# Residue-by-residue changes to a nanobody against a sphingomonad protein tyrosine phosphatase

The target is a phosphotyrosine protein phosphatase from Sphingomonadales.

Target sequence: MKKVLFVCSQNRLRSPTAEQIFADHPGIEVSSAGTNADADNPLTPELVRWADMIFVMERTHREKLQRRFRGDLKSARIICLSIPDDYAFMDDGLVRLLRAKVGPHLPWKQPYQVVSGFSLATAPSPPHIRA

Starting nanobody (binder) sequence: EVQLVESGGGLVQPGGSLRLSCAASGGTIYPQMTGWFRQAPGKEREFVAAIIPASGYEAYADSVKGRFTISADNSKNTAYLQMNSLKPEDTAVYYCAKRDPSLGTDWGQGTLVTVSS

The two are predicted to dock like this:
Amino acid sequence: MKKVLFVCSQNRLRSPTAEQIFADHPGIEVSSAGTNADADNPLTPELVRWADMIFVMERTHREKLQRRFRGDLKSARIICLSIPDDYAFMDDGLVRLLRAKVGPHLPWKQPYQVVSGFSLATAPSPPHIRA
Amino acid sequence: EVQLVESGGGLVQPGGSLRLSCAASGGTIYPQMTGWFRQAPGKEREFVAAIIPASGYEAYADSVKGRFTISADNSKNTAYLQMNSLKPEDTAVYYCAKRDPSLGTDWGQGTLVTVSS
């Protein structure tokens, strides 16, 4: 399970959109945060240590992350998406950009993880329904 | 908890096509994975296809790649399975499944597809 963190300034538009659209992607666990102290979910040392991969929206986010959390980053990969603060939450254009720029870094061909994700929850329908 | 209702099953000749629908109520399909499974008589339930509408993730079993296409219409809260070039071995009860945020799975009641030569 790869742990993925999405980071923008305020954690209101870009990083929550990314978190939502990748929330159920097989093989990853997602979260989002903001670099600003007044963000909806501000970055913490715990979140940074949790992450295996960090997507930042702008270069300034990477700089803040590396400066403020250098001891917490360990071996996490940081990828800058270069997505400006021009989009509303779940804007179709933003979603398209996130799919294009984040998608290539995620696991896509894992059919057994797809099956495992369903089989861990409940057995097939009750026997009288033709399991 | 989401309720799932499959429809679109029926009898079709080999080489034919059917479109299955999975209509959801009591929740949205948009961010969570929705999938199709099938079970032939005397066999175990097997994976067919899955989609996450929000991210564009799609996955297919090898036996159906190139013949089946999964899709979703978020405005109708419905997932679809377009089945083309049907074969007798595709005969099964097809079940829709949706993952929920609490790591559970919601299952539909199934729709029968019969491909008879």
């Amino acid at each position: 399970m790869k742990k993925v963190l999405f980071v923008c300034s305020q954690n209101r538009l870009r990083s929550p959109t990314a978190e939502q659209i990748f929330a159920d992607h097989p093989g990853i666990e997602v979260s989002s945060a903001g670099t600003n102290a007044d963000a909806d979910n501000p970055l913490t040392p715990e979140l940074v240590r949790w992450a295996d991969m960090i997507f930042v929206m702008e270069r300034t986010h990477r700089e803040k992350l590396q400066r403020r959390f250098r001891g917490d980053l360990k071996s996490a990969r940081i990828i800058c998406l270069s997505i400006p603060d021009d989009y509303a939450f779940m804007d179709d254009g933003l979603v398209r950009l996130l799919r294009a720029k984040v998608g290539p870094h995620l696991p896509w061909k894992q059919p057994y993880q797809v099956v495992s994700g369903f089989s861990l929850a409940t057995a097939p329908s009750p026997p009288h329904i033709r399991a | 908890e989401v309720q799932l209702v499959e429809s679109g099953g029926g009898l079709v000749q080999p080489g034919g096509s059917l479109r299955l629908s999975c209509a959801a109520s009591g929740g949205t399909i948009y961010p969570q994975m929705t999938g199709w499974f099938r079970q032939a008589p005397g066999k175990e339930r097997e994976f067919v296809a899955a989609i996450i509408p929000a991210s564009g993730y799609e996955a297919y079993a090898d036996s159906v790649k190139g013949r089946f296409t999964i899709s979703a219409d978020n405005s109708k809260n419905t997932a679809y399975l377009q089945m083309n070039s049907l074969k007798p071995e595709d005969t099964a009860v097809y079940y829709c499944a949706k993952r929920d945020p609490s790591l559970g799975t919601d299952w539909g009641q199934g729709t029968l597809v019969t491909v008879s030569s």

Every structure and every change in binding described here was computed by a model judging predicted interfaces; none was measured. Residues are numbered sequentially along each chain, not by an antibody scheme.

1. Mutant 1 carried two replacements in the binder's first binding loop, CDR1: P to N at position 31 and M to F at position 33. Its predicted target affinity was far lower than that of the reference, meaning the best design so far, here the starting nanobody. In the reference, P31 lay against the target's Q20, while M33 contacted D24, P26, V114 and F118 and made a hydrogen bond to D24 through its backbone. The mutant gave no dependable pose, so its new contacts are unknown. Phenylalanine's rigid ring may fit less well than methionine's flexible chain, but the pair cannot be separated here. The reference was unchanged.

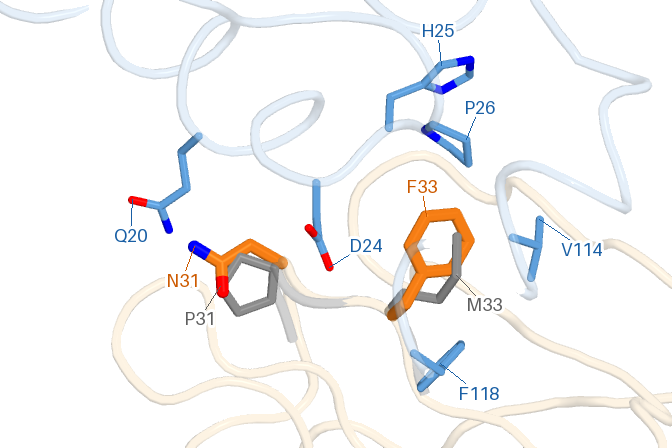
P31N and M33F laid onto the earlier pose near the target's Q20, D24, P26, V114 and F118, with old side chains gray, new ones orange and target residues blue. Throughout, dashed lines are the polar contacts of just the one model drawn; the text follows the consensus of the predictions, so the two can differ.

2. Mutant 2 carried S to H at position 55, in the second binding loop, CDR2. The replacement appeared strongly unfavorable to binding in the model. The reference's S55 was a small side chain resting against the target's F22. With histidine there, the model did not settle on a trustworthy arrangement. A plausible reason is size: histidine is much bulkier than serine and may not fit the same space. The starting nanobody remained the reference.

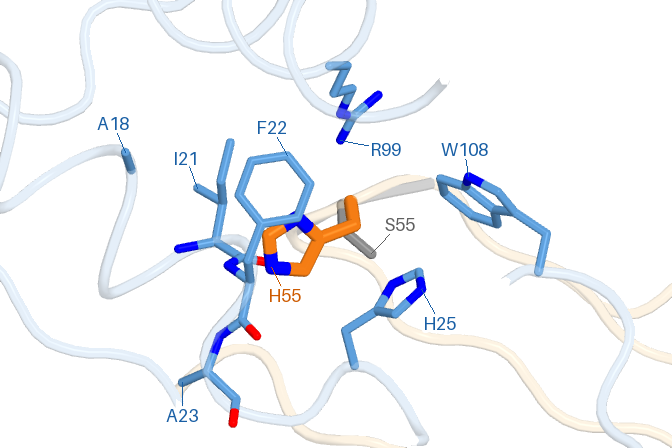
S55H laid onto the earlier pose, with the target's F22, I21, H25 and W108 among the residues drawn.

3. Mutant 3 carried Y to V at position 57, also in CDR2. Binding to the target was predicted to be far lower. Y57 had been one of the binder's broadest contacts, touching the target's H25, P26, W108 and V114. Valine keeps some hydrophobic character but is much smaller and has no aromatic ring, so it probably cannot cover the same surface. No reliable pose was available to show what it touched instead. The reference stayed as it was.

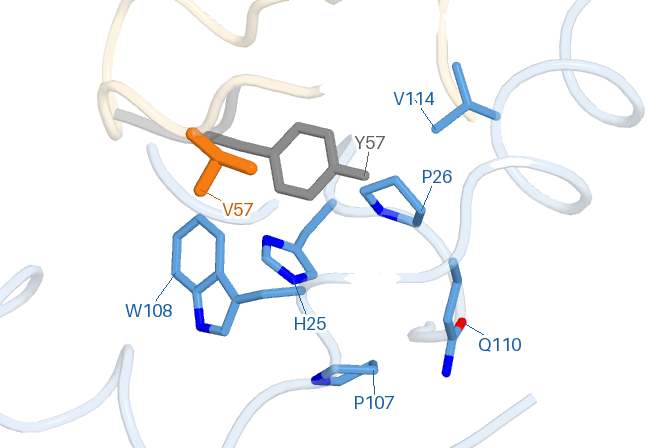
Y57V laid onto the earlier pose beside the target's H25, P26, W108 and V114.

4. Mutant 4 carried M to R at position 33, in CDR1. Its predicted affinity was far lower than the reference's. As before, M33 offered a hydrophobic side chain to the target's P26, V114 and F118, with its backbone bonded to D24. Arginine is also long and flexible, and its positive charge might have been expected to suit the acidic D24. The likely cost is placing that charge among hydrophobic neighbors. The model found no convincing pose, and the reference did not change.

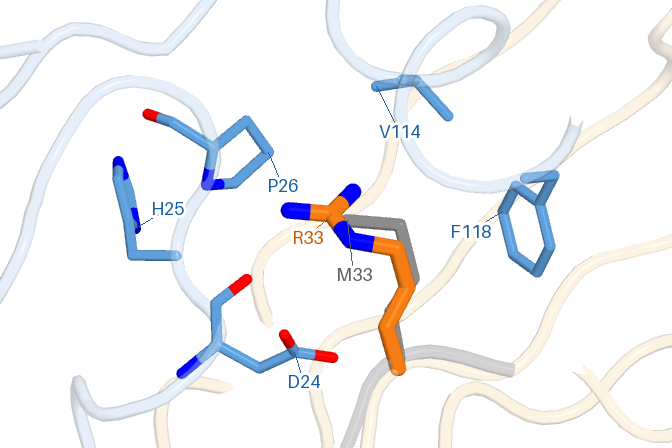
M33R laid onto the earlier pose near the target's D24, P26, V114 and F118.

5. Mutant 5 carried A to P at position 50, at the start of CDR2. It seemed strongly unfavorable to binding, as modelled. A50 had only a slight contact with the target's V114, so losing that contact hardly accounts for so large a predicted drop. Proline restricts the backbone, and a disturbance of the loop is one possible explanation. The mutant's own placement on the target was too uncertain to test that idea. The reference was kept.

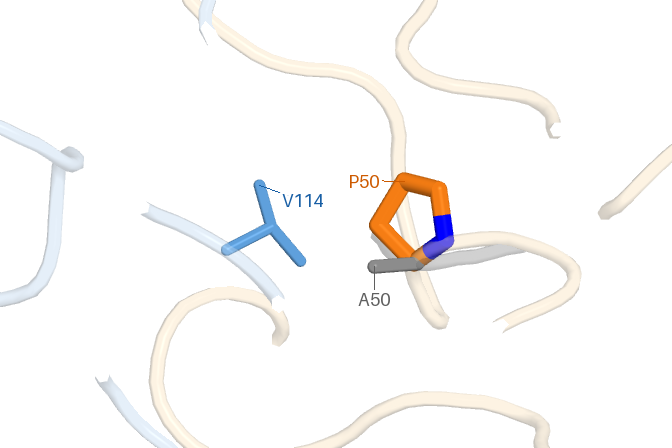
A50P laid onto the earlier pose, facing the target's V114.

6. Mutant 6 carried S to D at position 55, in CDR2, and L to K at position 103, in the third binding loop, CDR3. For this pair, binding was predicted to be far lower. S55 rested against the target's F22, whereas L103 had no lasting contact with the target. Aspartate brings a negative charge next to an aromatic, hydrophobic residue, which may be unwelcome. Still, the lysine came with it, so the loss cannot be assigned to either replacement. No firm pose emerged, and the reference stood.

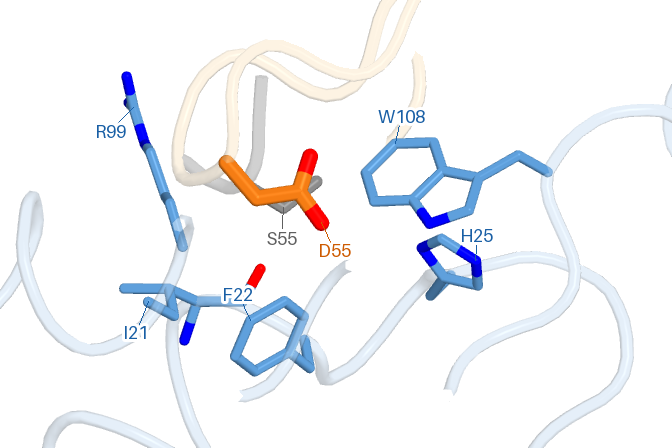
S55D laid onto the earlier pose, with the target's I21, F22, H25, R99 and W108 drawn.

7. Mutant 7 carried G to D at position 104, in CDR3. Predicted affinity for the target was far lower than the reference's. G104 had no steady contact with the target, so the contacts do not explain the result. Glycine has no side chain and allows the backbone unusual freedom; aspartate adds both bulk and charge, and either might disturb the loop. The model was not confident of the mutant's pose, so this remains a guess. The reference was retained.

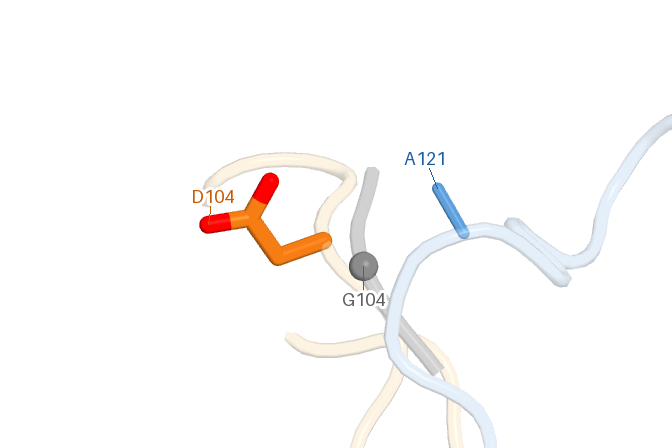
G104D, with the target's A121 drawn.

8. Mutant 8 carried I to H at position 52, in CDR2, and R to H at position 99, in CDR3. Together they looked strongly unfavorable to predicted binding. I52 lay against the target's D24. The binder's R99 did more: it formed a salt bridge with D24, hydrogen-bonded through its side chain to the backbone of G117, and packed against F118. Histidine is shorter than arginine and less reliably charged, which may weaken the pairing with D24. The pair leaves the blame shared, and no solid pose was obtained. The reference was unchanged.

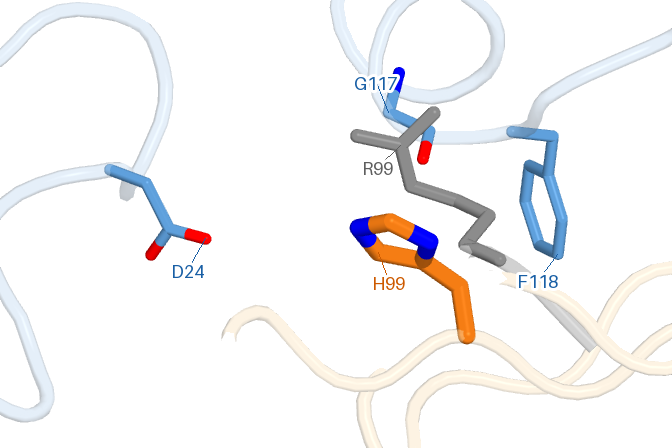
R99H, with the target's D24, G117 and F118 drawn.

9. Mutant 9 carried R to E at position 99, in CDR3. Binding to the target was predicted to be far lower. This time position 99 changed alone. The reference's arginine paired its positive charge with the negative charge of the target's D24; glutamate would set two negative charges near each other, so repulsion is a likely reason for the drop. What glutamate actually contacted could not be read from the uncertain model. The starting nanobody was still the reference.

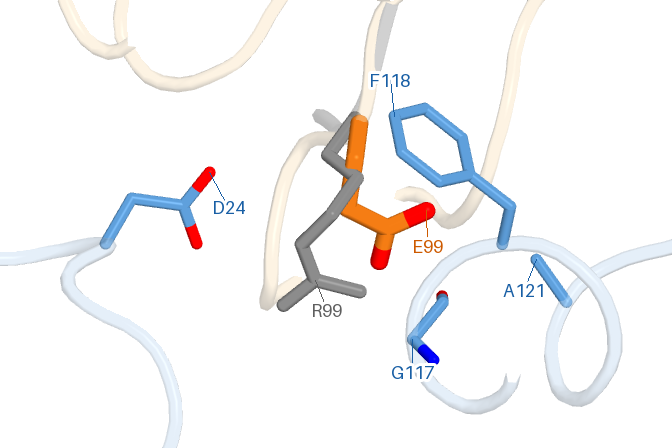
R99E laid onto the earlier pose near the target's D24, G117, F118 and A121.

10. Mutant 10 carried R to M at position 99. Its predicted affinity was again far lower than the reference's. Methionine is long and flexible like arginine and could in principle still lie against the target's F118. It has no charge, however, so it cannot form the salt bridge with D24 or replace arginine's side-chain hydrogen bond to the G117 backbone. That loss is the probable reason, although the mutant's pose was unclear. The reference did not move.

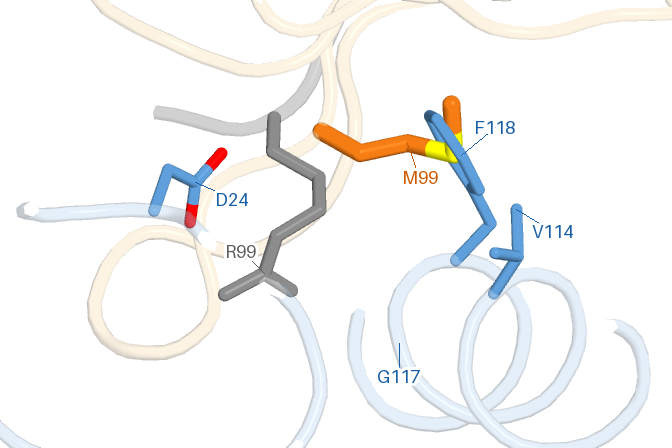
R99M laid onto the earlier pose near the target's D24, V114, G117 and F118.

11. Mutant 11 carried P to N at position 31, in CDR1. The replacement appeared favorable to binding, with higher predicted affinity. The contacts do not explain why: P31 had packed against the target's Q20, while N31 only grazed Q20 and D24, and the binder's R99 lost its hydrogen bond to the G117 backbone. A polar asparagine may simply suit these polar neighbors. The result also suggests that N31 alone did not sink mutant 1, which points toward F33 or the combination. Mutant 11 became the new reference.

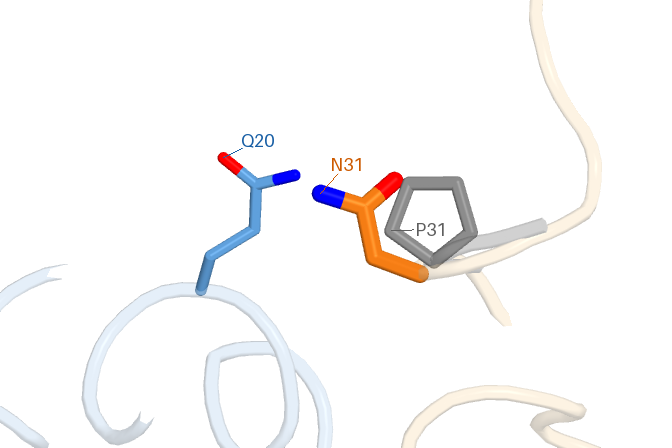
P31N beside the target's Q20.

12. Mutant 12 carried Y to I at position 57, in CDR2, and L to S at position 103, in CDR3, on top of N31. Binding was predicted to be far lower than the new reference's. Y57 still spanned the target's H25, P26, W108 and V114, and L103 still lacked a steady contact. Isoleucine is hydrophobic but not aromatic, much like the valine of mutant 3, so loss of the ring is a reasonable suspect. Serine at 103 was not tested separately, and the pose was not dependable. Mutant 11 remained the reference.

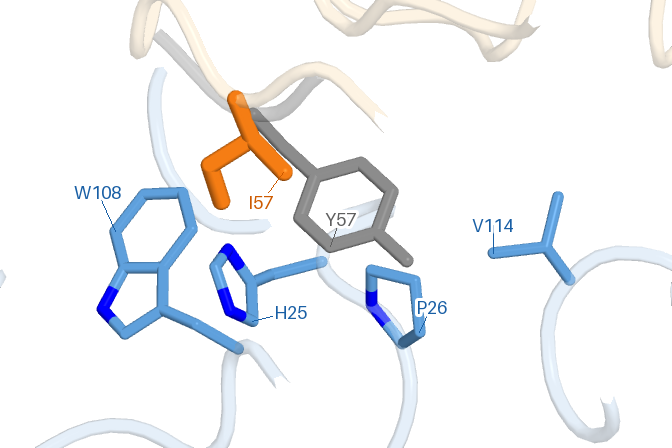
Y57I laid onto the earlier pose near the target's H25, P26, W108 and V114.

13. Mutant 13 carried Y to F at position 57. Its predicted affinity was higher than the reference's. F57 kept its contacts with the target's H25, P26 and V114, and exchanged W108 for K109. Elsewhere, N31 gained a side-chain hydrogen bond to the backbone of Q20, R99 regained its bond to the G117 backbone, and R45 touched A123; T105 lost a backbone hydrogen bond to T122. Phenylalanine keeps the ring and drops only the hydroxyl, which apparently was not needed. Mutant 13 became the reference, carrying N31 and F57.

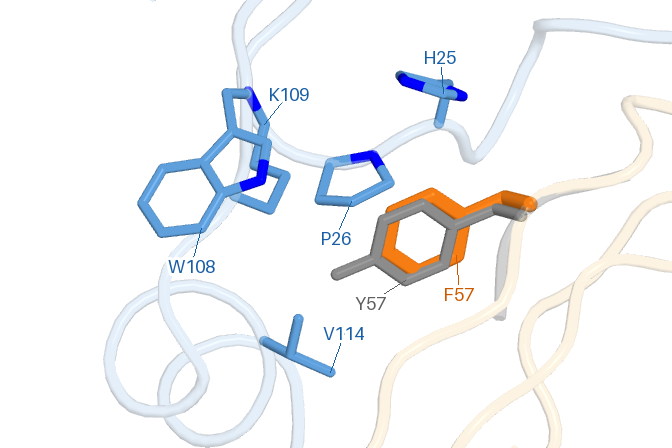
Y57F near the target's H25, P26, W108, K109 and V114.

14. Mutant 14 carried I to H at position 52, in CDR2. This seemed strongly unfavorable to binding in the prediction. I52 packed against the target's D24, and histidine, polar and shaped differently, gave no trustworthy pose. Replacing a hydrophobic side chain with a polar ring may upset the local packing, though the single listed contact is a thin basis for so large an effect. The result does show that H52 was predicted to be harmful without H99, its partner in mutant 8. The reference was kept.

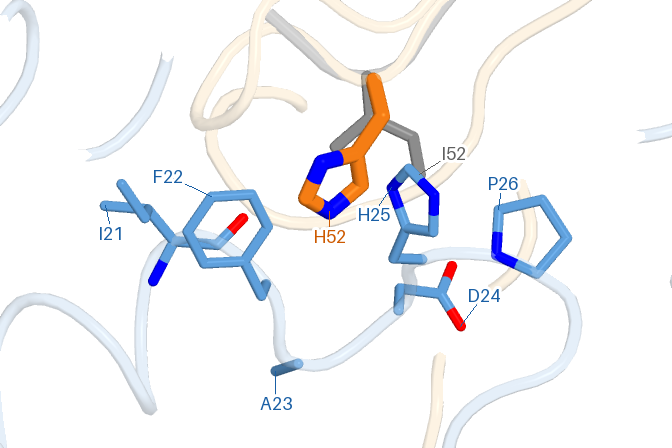
I52H laid onto the earlier pose, with the target's I21, F22, D24 and P26 among the residues drawn.

15. Mutant 15 carried M to I at position 33, in CDR1. Binding to the target was predicted to be far lower. Here the model did show contacts. I33 kept the backbone hydrogen bond to D24 and still touched F118, but lost P26 and V114. N31 also lost its packing and hydrogen bond with Q20, and R45 lost A123. Isoleucine is hydrophobic but shorter and branched, so it probably reaches less of the surface than methionine. Mutant 13 remained the reference.

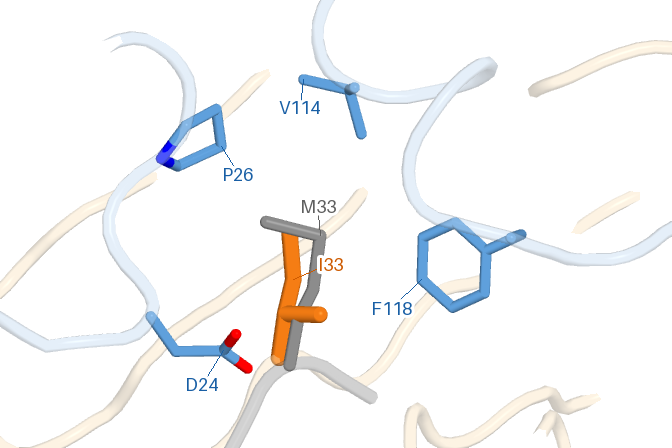
M33I near the target's D24, P26, V114 and F118.

16. Mutant 16 carried A to L at position 59, in CDR2, and L to G at position 103, in CDR3. Its predicted affinity was higher than the reference's. A59 had only brushed the target's V114; L59 packed against both P111 and V114. G103 gained a faint contact with G117 where L103 had none. Contacts from F37 to L120 and from R45 to A123 were lost. The larger hydrophobic leucine plausibly helps, but neither replacement was tried alone. Mutant 16 became the reference, with N31, F57, L59 and G103.

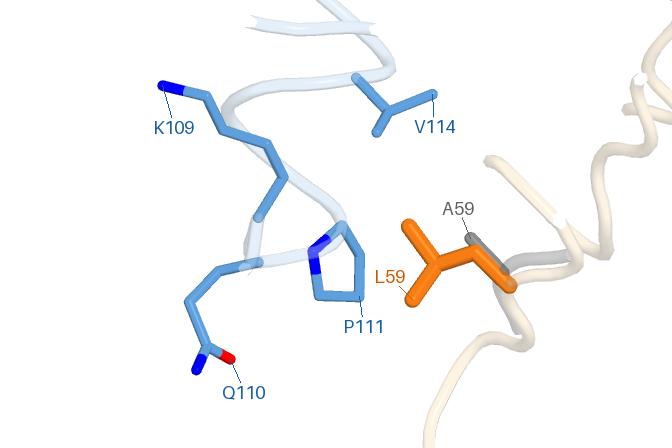
A59L near the target's K109, Q110, P111 and V114.

17. Mutant 17 carried M to H at position 33, in CDR1, and A to F at position 97, in CDR3. The pair appeared strongly unfavorable to predicted binding. M33 contacted the target's P26, V114 and F118, and the small A97 also sat against F118. Histidine is more polar than methionine, and phenylalanine is far bulkier than alanine, so polarity, crowding or both could be at fault. With no clear pose, the two cannot be told apart. The reference stayed in place.

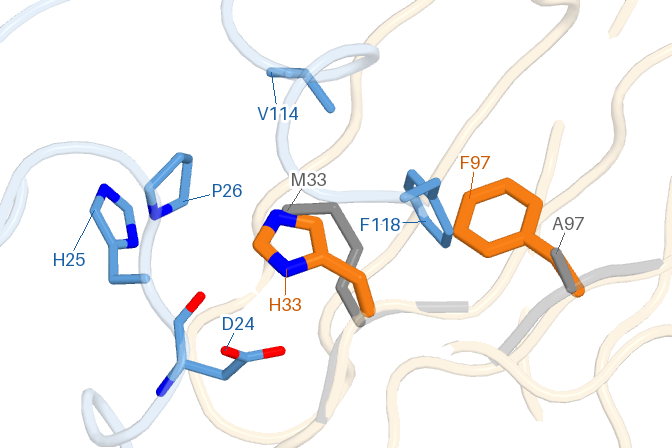
M33H and A97F laid onto the earlier pose near the target's D24, P26, V114 and F118.

18. Mutant 18 carried G to L at position 35, at the end of CDR1. Binding to the target was predicted to be far lower. G35 made only a marginal contact with the target's F118. Leucine puts a sizable side chain where there had been none, so crowding is the likeliest explanation, even though leucine's hydrophobic character would otherwise suit F118. The model offered no secure pose to confirm it. Mutant 16 remained the reference.

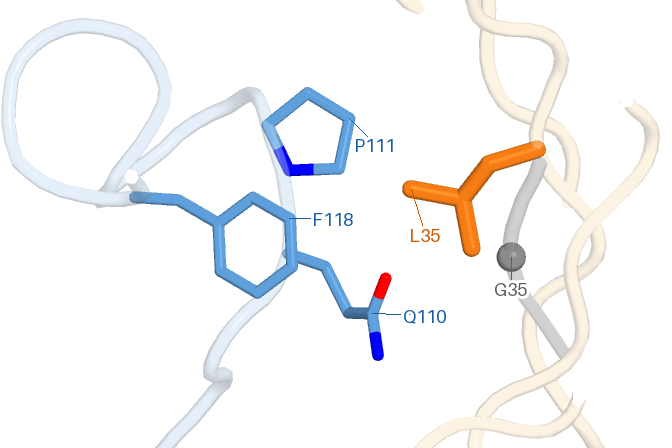
G35L, with the target's Q110, P111 and F118 drawn.

The best design overall was therefore mutant 16, which differs from the starting nanobody by N31, F57, L59 and G103. Its predicted affinity was far higher than the start's, and its modelled interface carries moderate confidence.

Final nanobody sequence: EVQLVESGGGLVQPGGSLRLSCAASGGTIYNQMTGWFRQAPGKEREFVAAIIPASGFELYADSVKGRFTISADNSKNTAYLQMNSLKPEDTAVYYCAKRDPSGGTDWGQGTLVTVSS

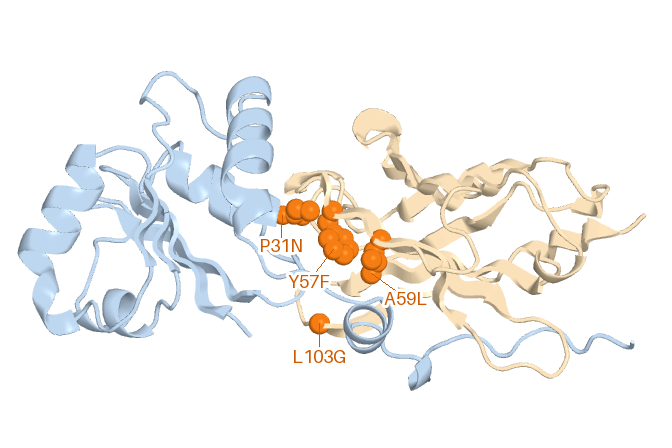
The whole final complex, with the target pale blue, the binder pale orange and the side chains that differ from the start shown as orange spheres.

What this target wants from a binder, as far as the predictions go, is a mostly hydrophobic surface with one well-placed positive charge. The hydrophobic part faces the target's P26, P111, V114 and F118. At position 33 the predictions favor methionine: phenylalanine, arginine, isoleucine and histidine all accompanied large losses, though only arginine and isoleucine were tested alone. At position 57 they favor an aromatic ring, with phenylalanine ahead of tyrosine and the aliphatic replacements far behind.

The positive charge belongs at position 99, where arginine pairs with the target's D24. Glutamate and methionine each failed there in the model, and histidine failed alongside a second change. Nearby, isoleucine at 52 is favored over histidine, and asparagine at 31 over proline, for reasons the contacts do not fully reveal.

Small residues also matter. Serine at 55, against F22, is favored over histidine, and aspartate did poorly in a pair. Glycine at 35 and 104 and alanine at 50 are best left alone on present evidence, even though they touch the target little or not at all. Bulk at 97 is a suspect, not a proven fault. Leucine at 59 with glycine at 103 is favored as a pair, and which of them matters more remains open.

The predictions therefore advise against charge or polarity at position 33, loss of the ring at 57, loss of the positive charge at 99, and added bulk or backbone restriction at the small, tight positions.